# Designing a minibinder against transcription elongation factor 1 homolog

A single tyrosine stands out in the binding site on this eukaryotic target, transcription elongation factor 1 homolog. It sits on a helix among aliphatic and acidic residues, and the rest of the site consists of loops, including a basic N-terminal tail.

Target sequence: MGKRKSKRKAPTKAKAVMPLDTQFNCPFCNHERVCEVKMDREKNVGYISCRVCSEDFQTNINYLSEPIDVYSDWVDACEQANNA

Starting binder, 93 residues: SDEEWEALFEKLKGKTVWFDINEDEPAVYIEDDGEVYELSAEDIVRIERSEKGYELLIKMYEKSSSPKQKADYIYILARRLLKKYNISVEPIQ

All structures and outcomes here are computed, with no experiment to confirm them. Every mutation is in the binder, and each mutant is compared with the baseline, the best design so far.

## Q69R and Y73L

Problem: On binder helix 4, Q69 hydrogen-bonds to the target's N25, while Y73 hydrogen-bonds to and packs against the target's Y71. What do Q69R and Y73L do together?

Solution: The mutant comes out far behind in the prediction, with no reliable placement on the target. Leucine cannot supply tyrosine's hydrogen bond, but either mutation could be responsible.

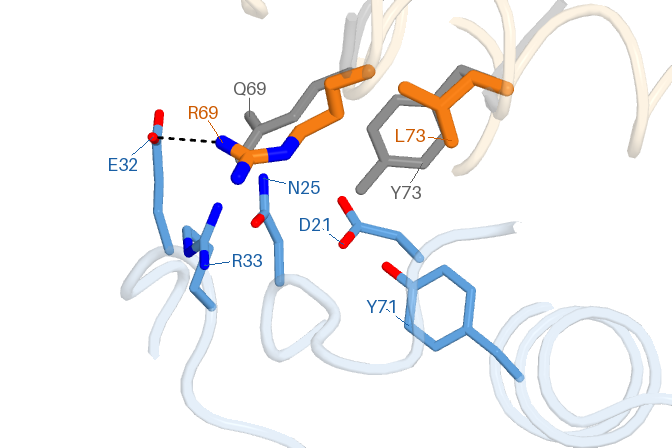
Q69R and Y73L near target N25 and Y71, with old side chains gray, new ones orange and target residues blue. Each close-up shows one of several predicted models, with close polar atoms joined by dashes; the discussion ignores those that don't recur across predictions.

## Y54F

Problem: The binder's loop residue Y54 hydrogen-bonds through its backbone to target E79. What follows from Y54F?

Solution: Computed binding is essentially unchanged, so the baseline stays. F54 only grazes E79, and the hydroxyl appears dispensable.

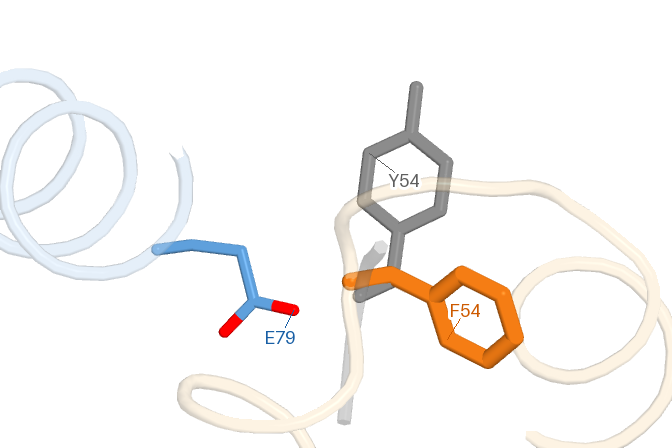
Y54F beside target E79.

## Y37E

Problem: Y37, on binder strand 3, lies against the target's K3 and K5. How does Y37E fare?

Solution: The predicted effect is neutral, and Y37 stays. E37 just brushes K3 and forms no salt bridge, perhaps because the tail is too mobile.

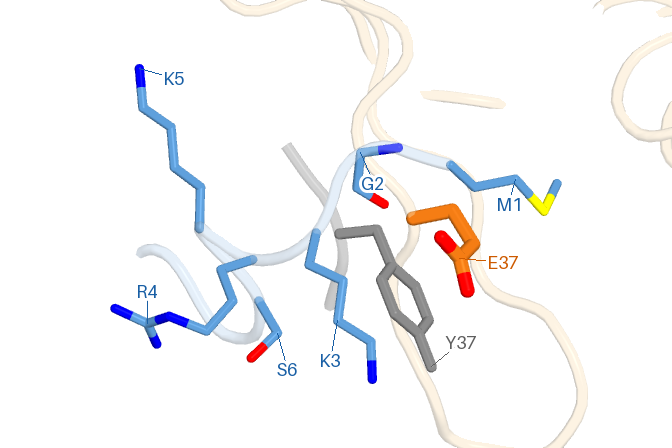
Y37E along target residues M1 to S6.

## Y54I

Problem: Binder Y54 still has its backbone hydrogen bond to target E79. What does the branched side chain of Y54I do?

Solution: The mutant comes out level in the prediction and is set aside. Like phenylalanine, isoleucine hardly reaches E79, suggesting that this position needs no ring.

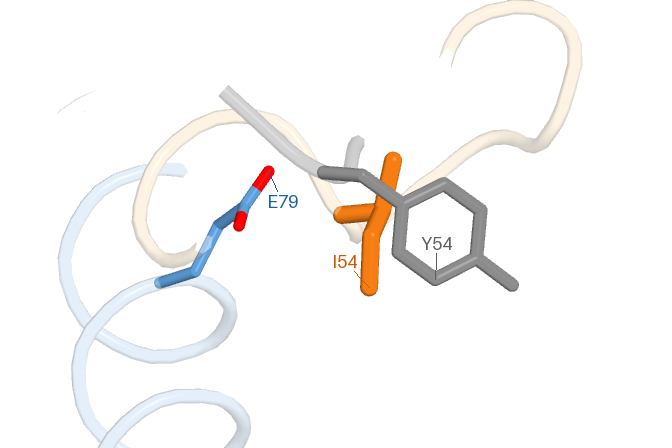
Y54I beside target E79.

## I21P and D72N

Problem: Binder I21, in a loop, grazes target L20, and binder D72, on helix 4, grazes target L20 and D21. What comes of I21P with D72N?

Solution: The modelled interface improves greatly, and this becomes the baseline. P21 and N72 both pack on L20, and N72 also contacts target I68 and hydrogen-bonds to the backbone of D21. The amide plausibly removes repulsion from D21 while adding a donor, and proline may stiffen its loop. Their shares of the gain cannot be separated.

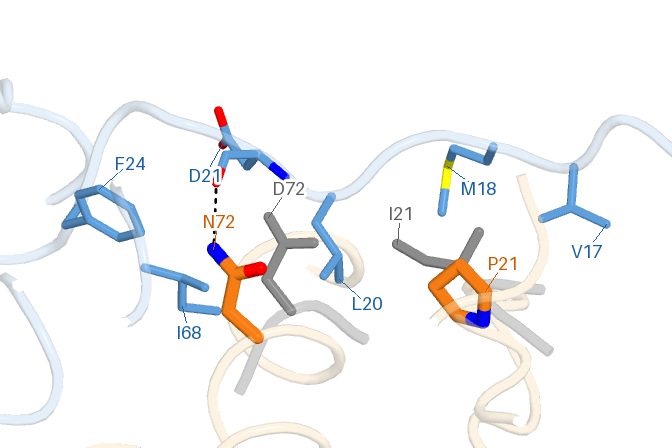
I21P and D72N near target L20, D21 and I68.

## R80A

Problem: R80, on binder helix 4, hydrogen-bonds to the side chain and backbone of target S72, and packs against target D76 in a salt bridge. What is the effect of R80A?

Solution: It is computed to be highly unfavorable, leaving no dependable binding pose. Alanine has neither the reach nor the charge for these contacts, which probably anchor the helix.

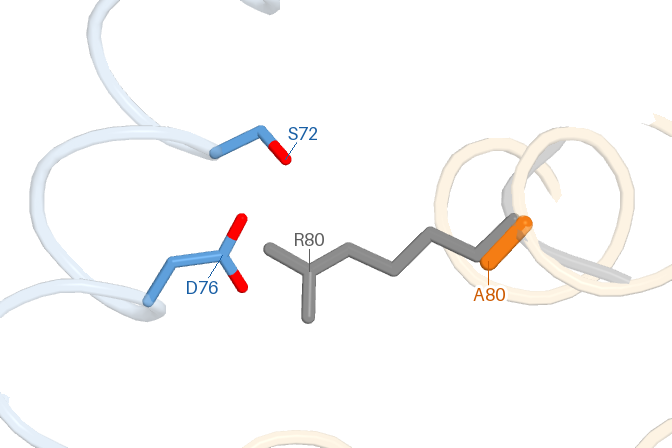
R80A opposite target S72 and D76.

## F19K

Problem: F19, on binder strand 1, makes only glancing contact with target L20. How does F19K turn out?

Solution: Computed binding goes down sharply, and the complex cannot be placed with confidence. So faint a contact does not explain this; the phenylalanine may support the binder's own fold.

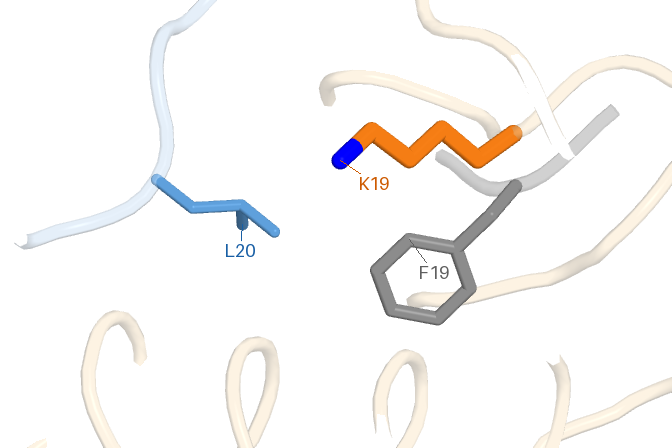
F19K near target L20.

## L56H

Problem: L56, on binder helix 3, rests on target V75, C78 and E79, and its backbone hydrogen-bonds to E79. What happens with L56H?

Solution: The modelled interface deteriorates severely, and no convincing pose emerges. A flat, polar imidazole probably suits the nonpolar patch at V75 and C78 much less than leucine does.

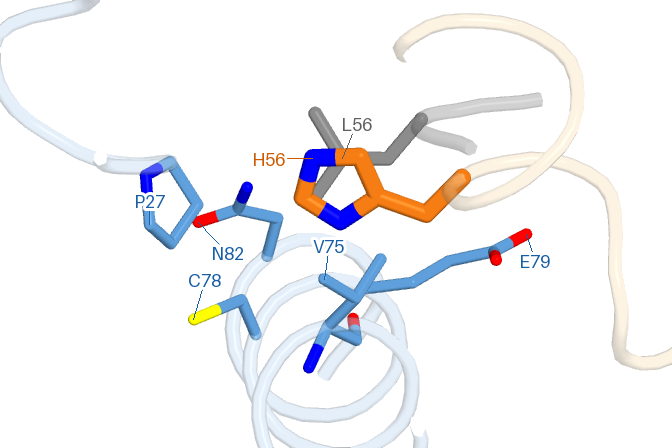
L56H facing target V75, C78 and E79.

## R80K

Problem: Binder R80 hydrogen-bonds to target S72 and pairs with target D76. What does R80K change?

Solution: The predicted effect is positive, and K80 joins the baseline. Lysine keeps the salt bridge and one hydrogen bond to S72. Set beside alanine, this suggests that a long, positive side chain is what matters, though the contacts do not show why lysine surpasses arginine.

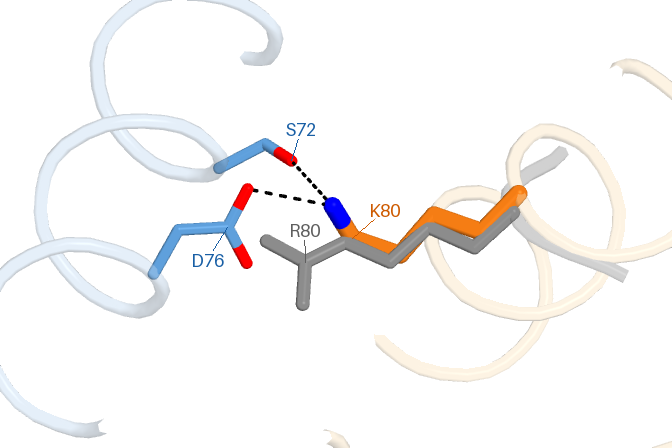
R80K opposite target S72 and D76.

## E4R

Problem: E4, on binder helix 1, packs against target K3. What results from the charge reversal E4R?

Solution: The mutant comes out ahead in the prediction and becomes the baseline. R4 makes no lasting target contact, and binder W5 and L8 also let go of K3. The contacts leave the gain unexplained; it may arise within the binder.

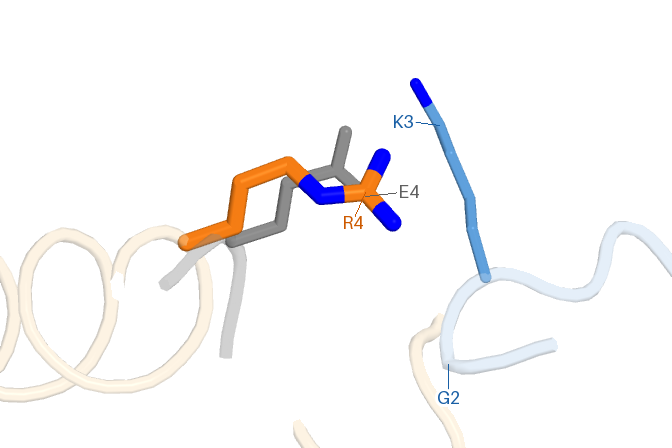
E4R near target G2 and K3.

## L57M and Y73R

Problem: Binder L57, on helix 3, packs on target V75, and binder Y73 stays paired with target Y71. How do L57M and Y73R fare together?

Solution: The pair is computed to be strongly unfavorable, with no trustworthy pose. Losing the tyrosine ring is a plausible cause, but methionine may contribute.

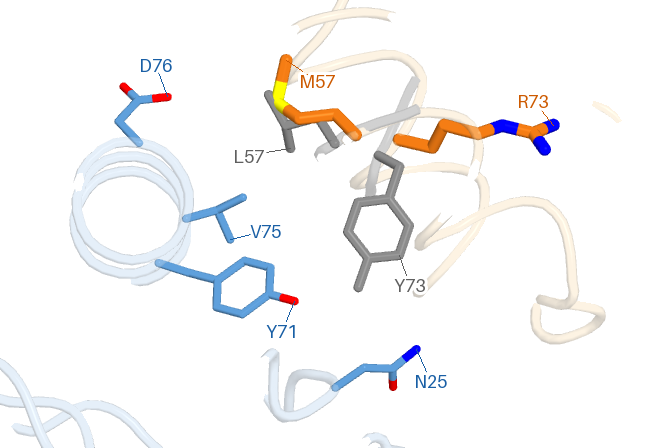
L57M and Y73R overlaid on the baseline's pose, near target Y71 and V75.

## Y73I

Problem: Binder Y73 offers target Y71 both packing and a hydrogen bond. What does Y73I do alone?

Solution: Computed binding goes down steeply. I73 holds no steady contact with the target, so a short hydrophobic side chain apparently cannot span the gap.

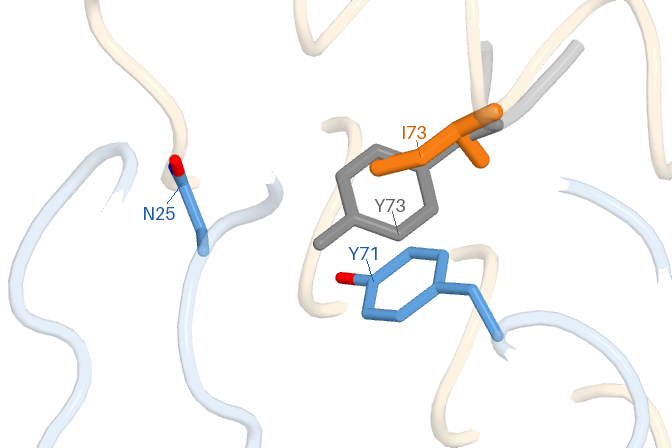
Y73I near target N25 and Y71.

## W5Q

Problem: W5, on binder helix 1, lies against target G2. What is the result of W5Q?

Solution: The modelled interface holds about even, and W5 stays. Q5 packs on target M1 and hydrogen-bonds to the backbone of G2, while binder E38 gains a salt bridge to target R8. The tail seems to accept alternative contacts without rewarding them.

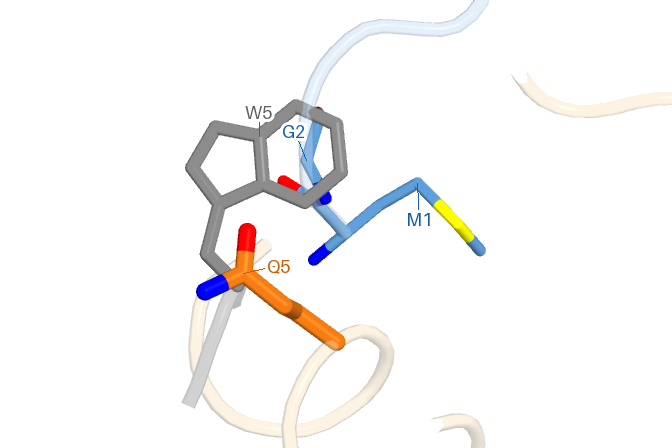
W5Q beside target M1 and G2.

## L57V

Problem: Binder L57 packs on target V75. What does shortening it through L57V do?

Solution: The predicted effect is negligible, so L57 remains. Valine still reaches V75, and a smaller aliphatic group seems sufficient.

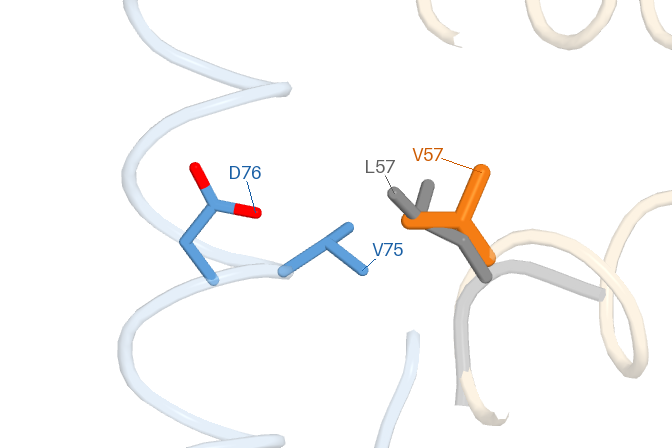
L57V near target V75 and D76.

## V36L and A71V

Problem: Binder V36, on strand 3, brushes target R4 and R8, and binder A71, on helix 4, brushes target L20. What do V36L and A71V bring?

Solution: Computed binding stays about the same, and neither is kept. L36 packs on target S6 and A10 and makes a backbone hydrogen bond with S6. Binder V71 still only skims L20, and binder P21 loses its packing there, so gains and losses may cancel.

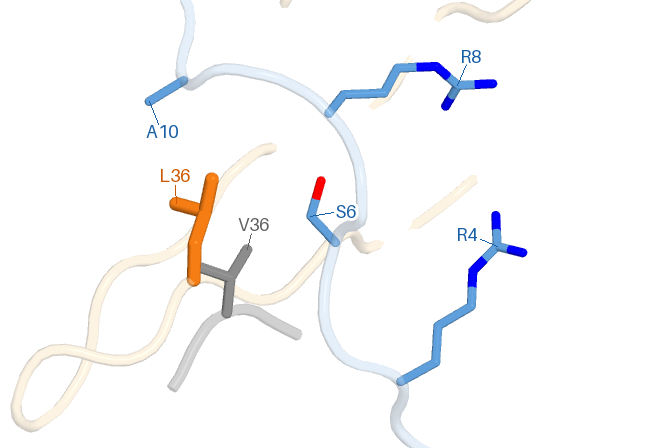
V36L near target R4, S6, R8 and A10.

## E38D and Y73H

Problem: Binder E38, on strand 3, forms a salt bridge with target R4, and binder Y73 packs and hydrogen-bonds with target Y71. What follows from E38D with Y73H?

Solution: The mutant comes out behind in the prediction, although D38 and H73 preserve all these contacts. The shorter side chains may make them with poorer geometry, but neither can be singled out.

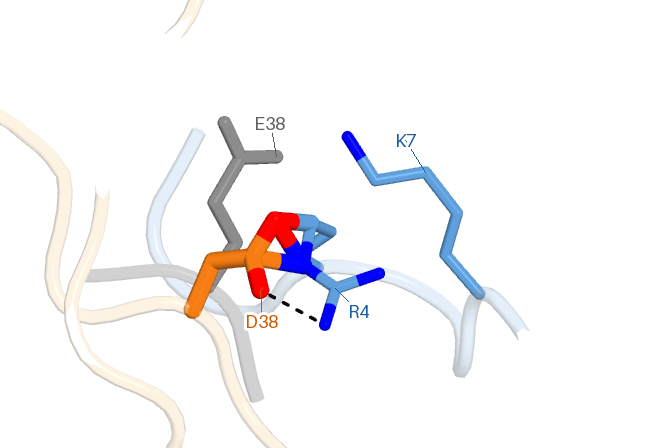
E38D near target R4 and K7.

## Y73W

Problem: The phenol of binder Y73 rests on target Y71 and hydrogen-bonds to it. How does the indole of Y73W compare?

Solution: The predicted effect is strongly negative, and the binder finds no well-defined pose. Aromatic character alone seems insufficient: tryptophan is bulkier and puts its donor elsewhere.

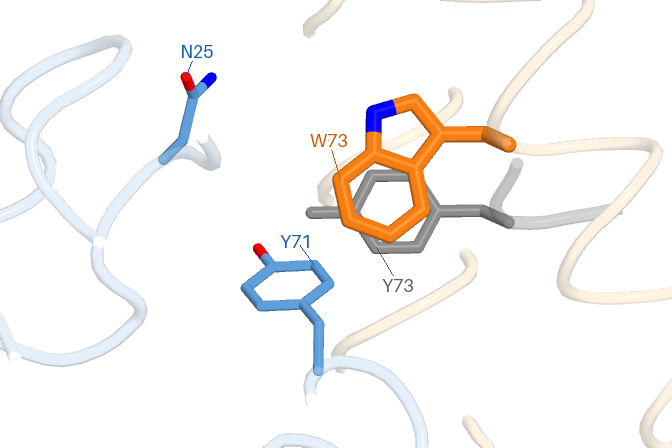
Y73W near target N25 and Y71.

## V36L

Problem: Binder V36 lightly touches target R4 and R8. What does V36L do by itself?

Solution: The mutation is computed to be neutral and is not adopted. L36 merely skims target K5, S6 and K7, suggesting that its earlier packing on the tail is not a stable feature.

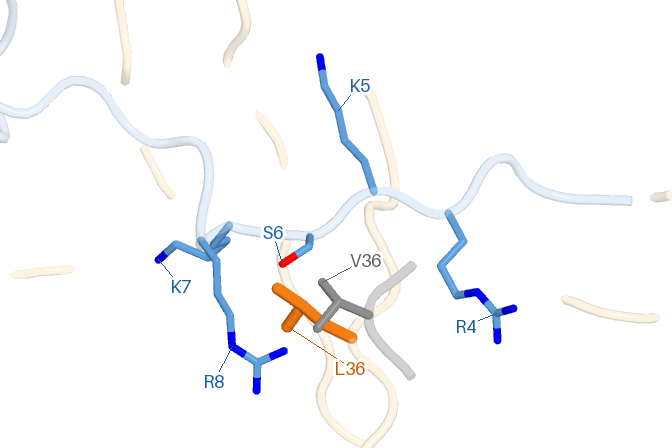
V36L along target residues R4 to R8.

## Y73Q

Problem: Binder Y73 meets target Y71 with both ring and hydroxyl. What happens with Y73Q?

Solution: The modelled interface deteriorates greatly. Q73 keeps a hydrogen bond to Y71 but loses the packing, and binder M60 loses contact with target V75. Taken together, the mutants at this position suggest a need for both interactions at tyrosine's particular size.

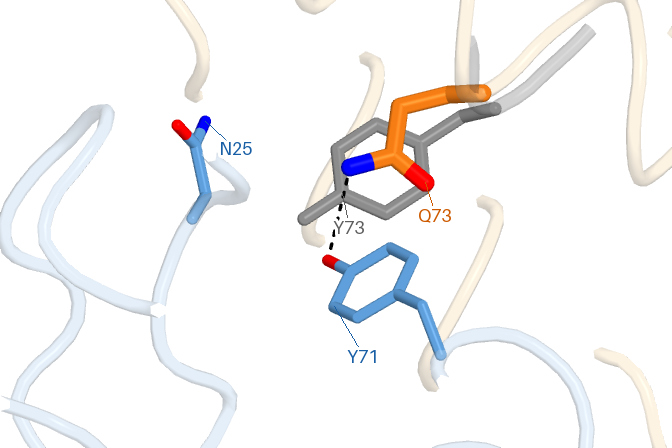
Y73Q near target N25 and Y71.

## The final design

The best design carries E4R, I21P, D72N and R80K. It comes out far ahead of the start in the prediction, with a confidently modelled interface.

Final sequence: SDERWEALFEKLKGKTVWFDPNEDEPAVYIEDDGEVYELSAEDIVRIERSEKGYELLIKMYEKSSSPKQKANYIYILARKLLKKYNISVEPIQ

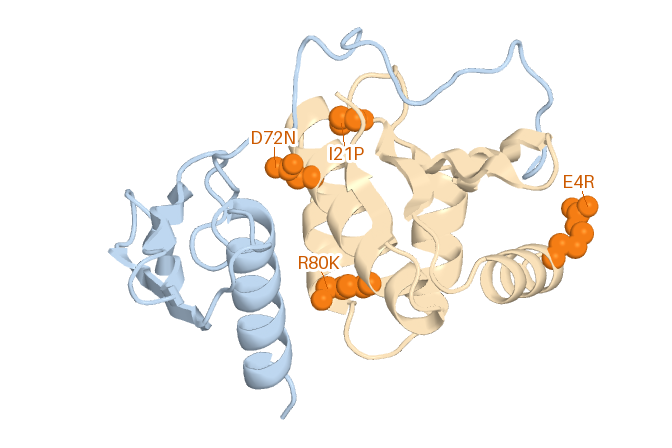
The final complex, with the target pale blue, the binder pale orange and the mutated side chains as orange spheres.

## What this target wants

The predictions favor an interface carried by binder helices 3 and 4. Position 73 prefers tyrosine, packing and hydrogen-bonding against target Y71. Position 80 needs a positive side chain that reaches target D76, with lysine ahead of arginine. Leucine at 56 covers target V75 and C78, supported by leucine or valine at 57. Asparagine at 72 and proline at 21 are favored as a pair around target L20 and D21. Binder M60, Y75, I76 and R79 add contacts, but these positions are untested.

The predictions argue against replacing binder Y73, truncating position 80, putting histidine at 56 or putting lysine in place of F19. Position 54 is tolerant, and new contacts with the target's basic tail bring no clear computed benefit. Arginine is favored at binder position 4, for reasons the interface does not reveal.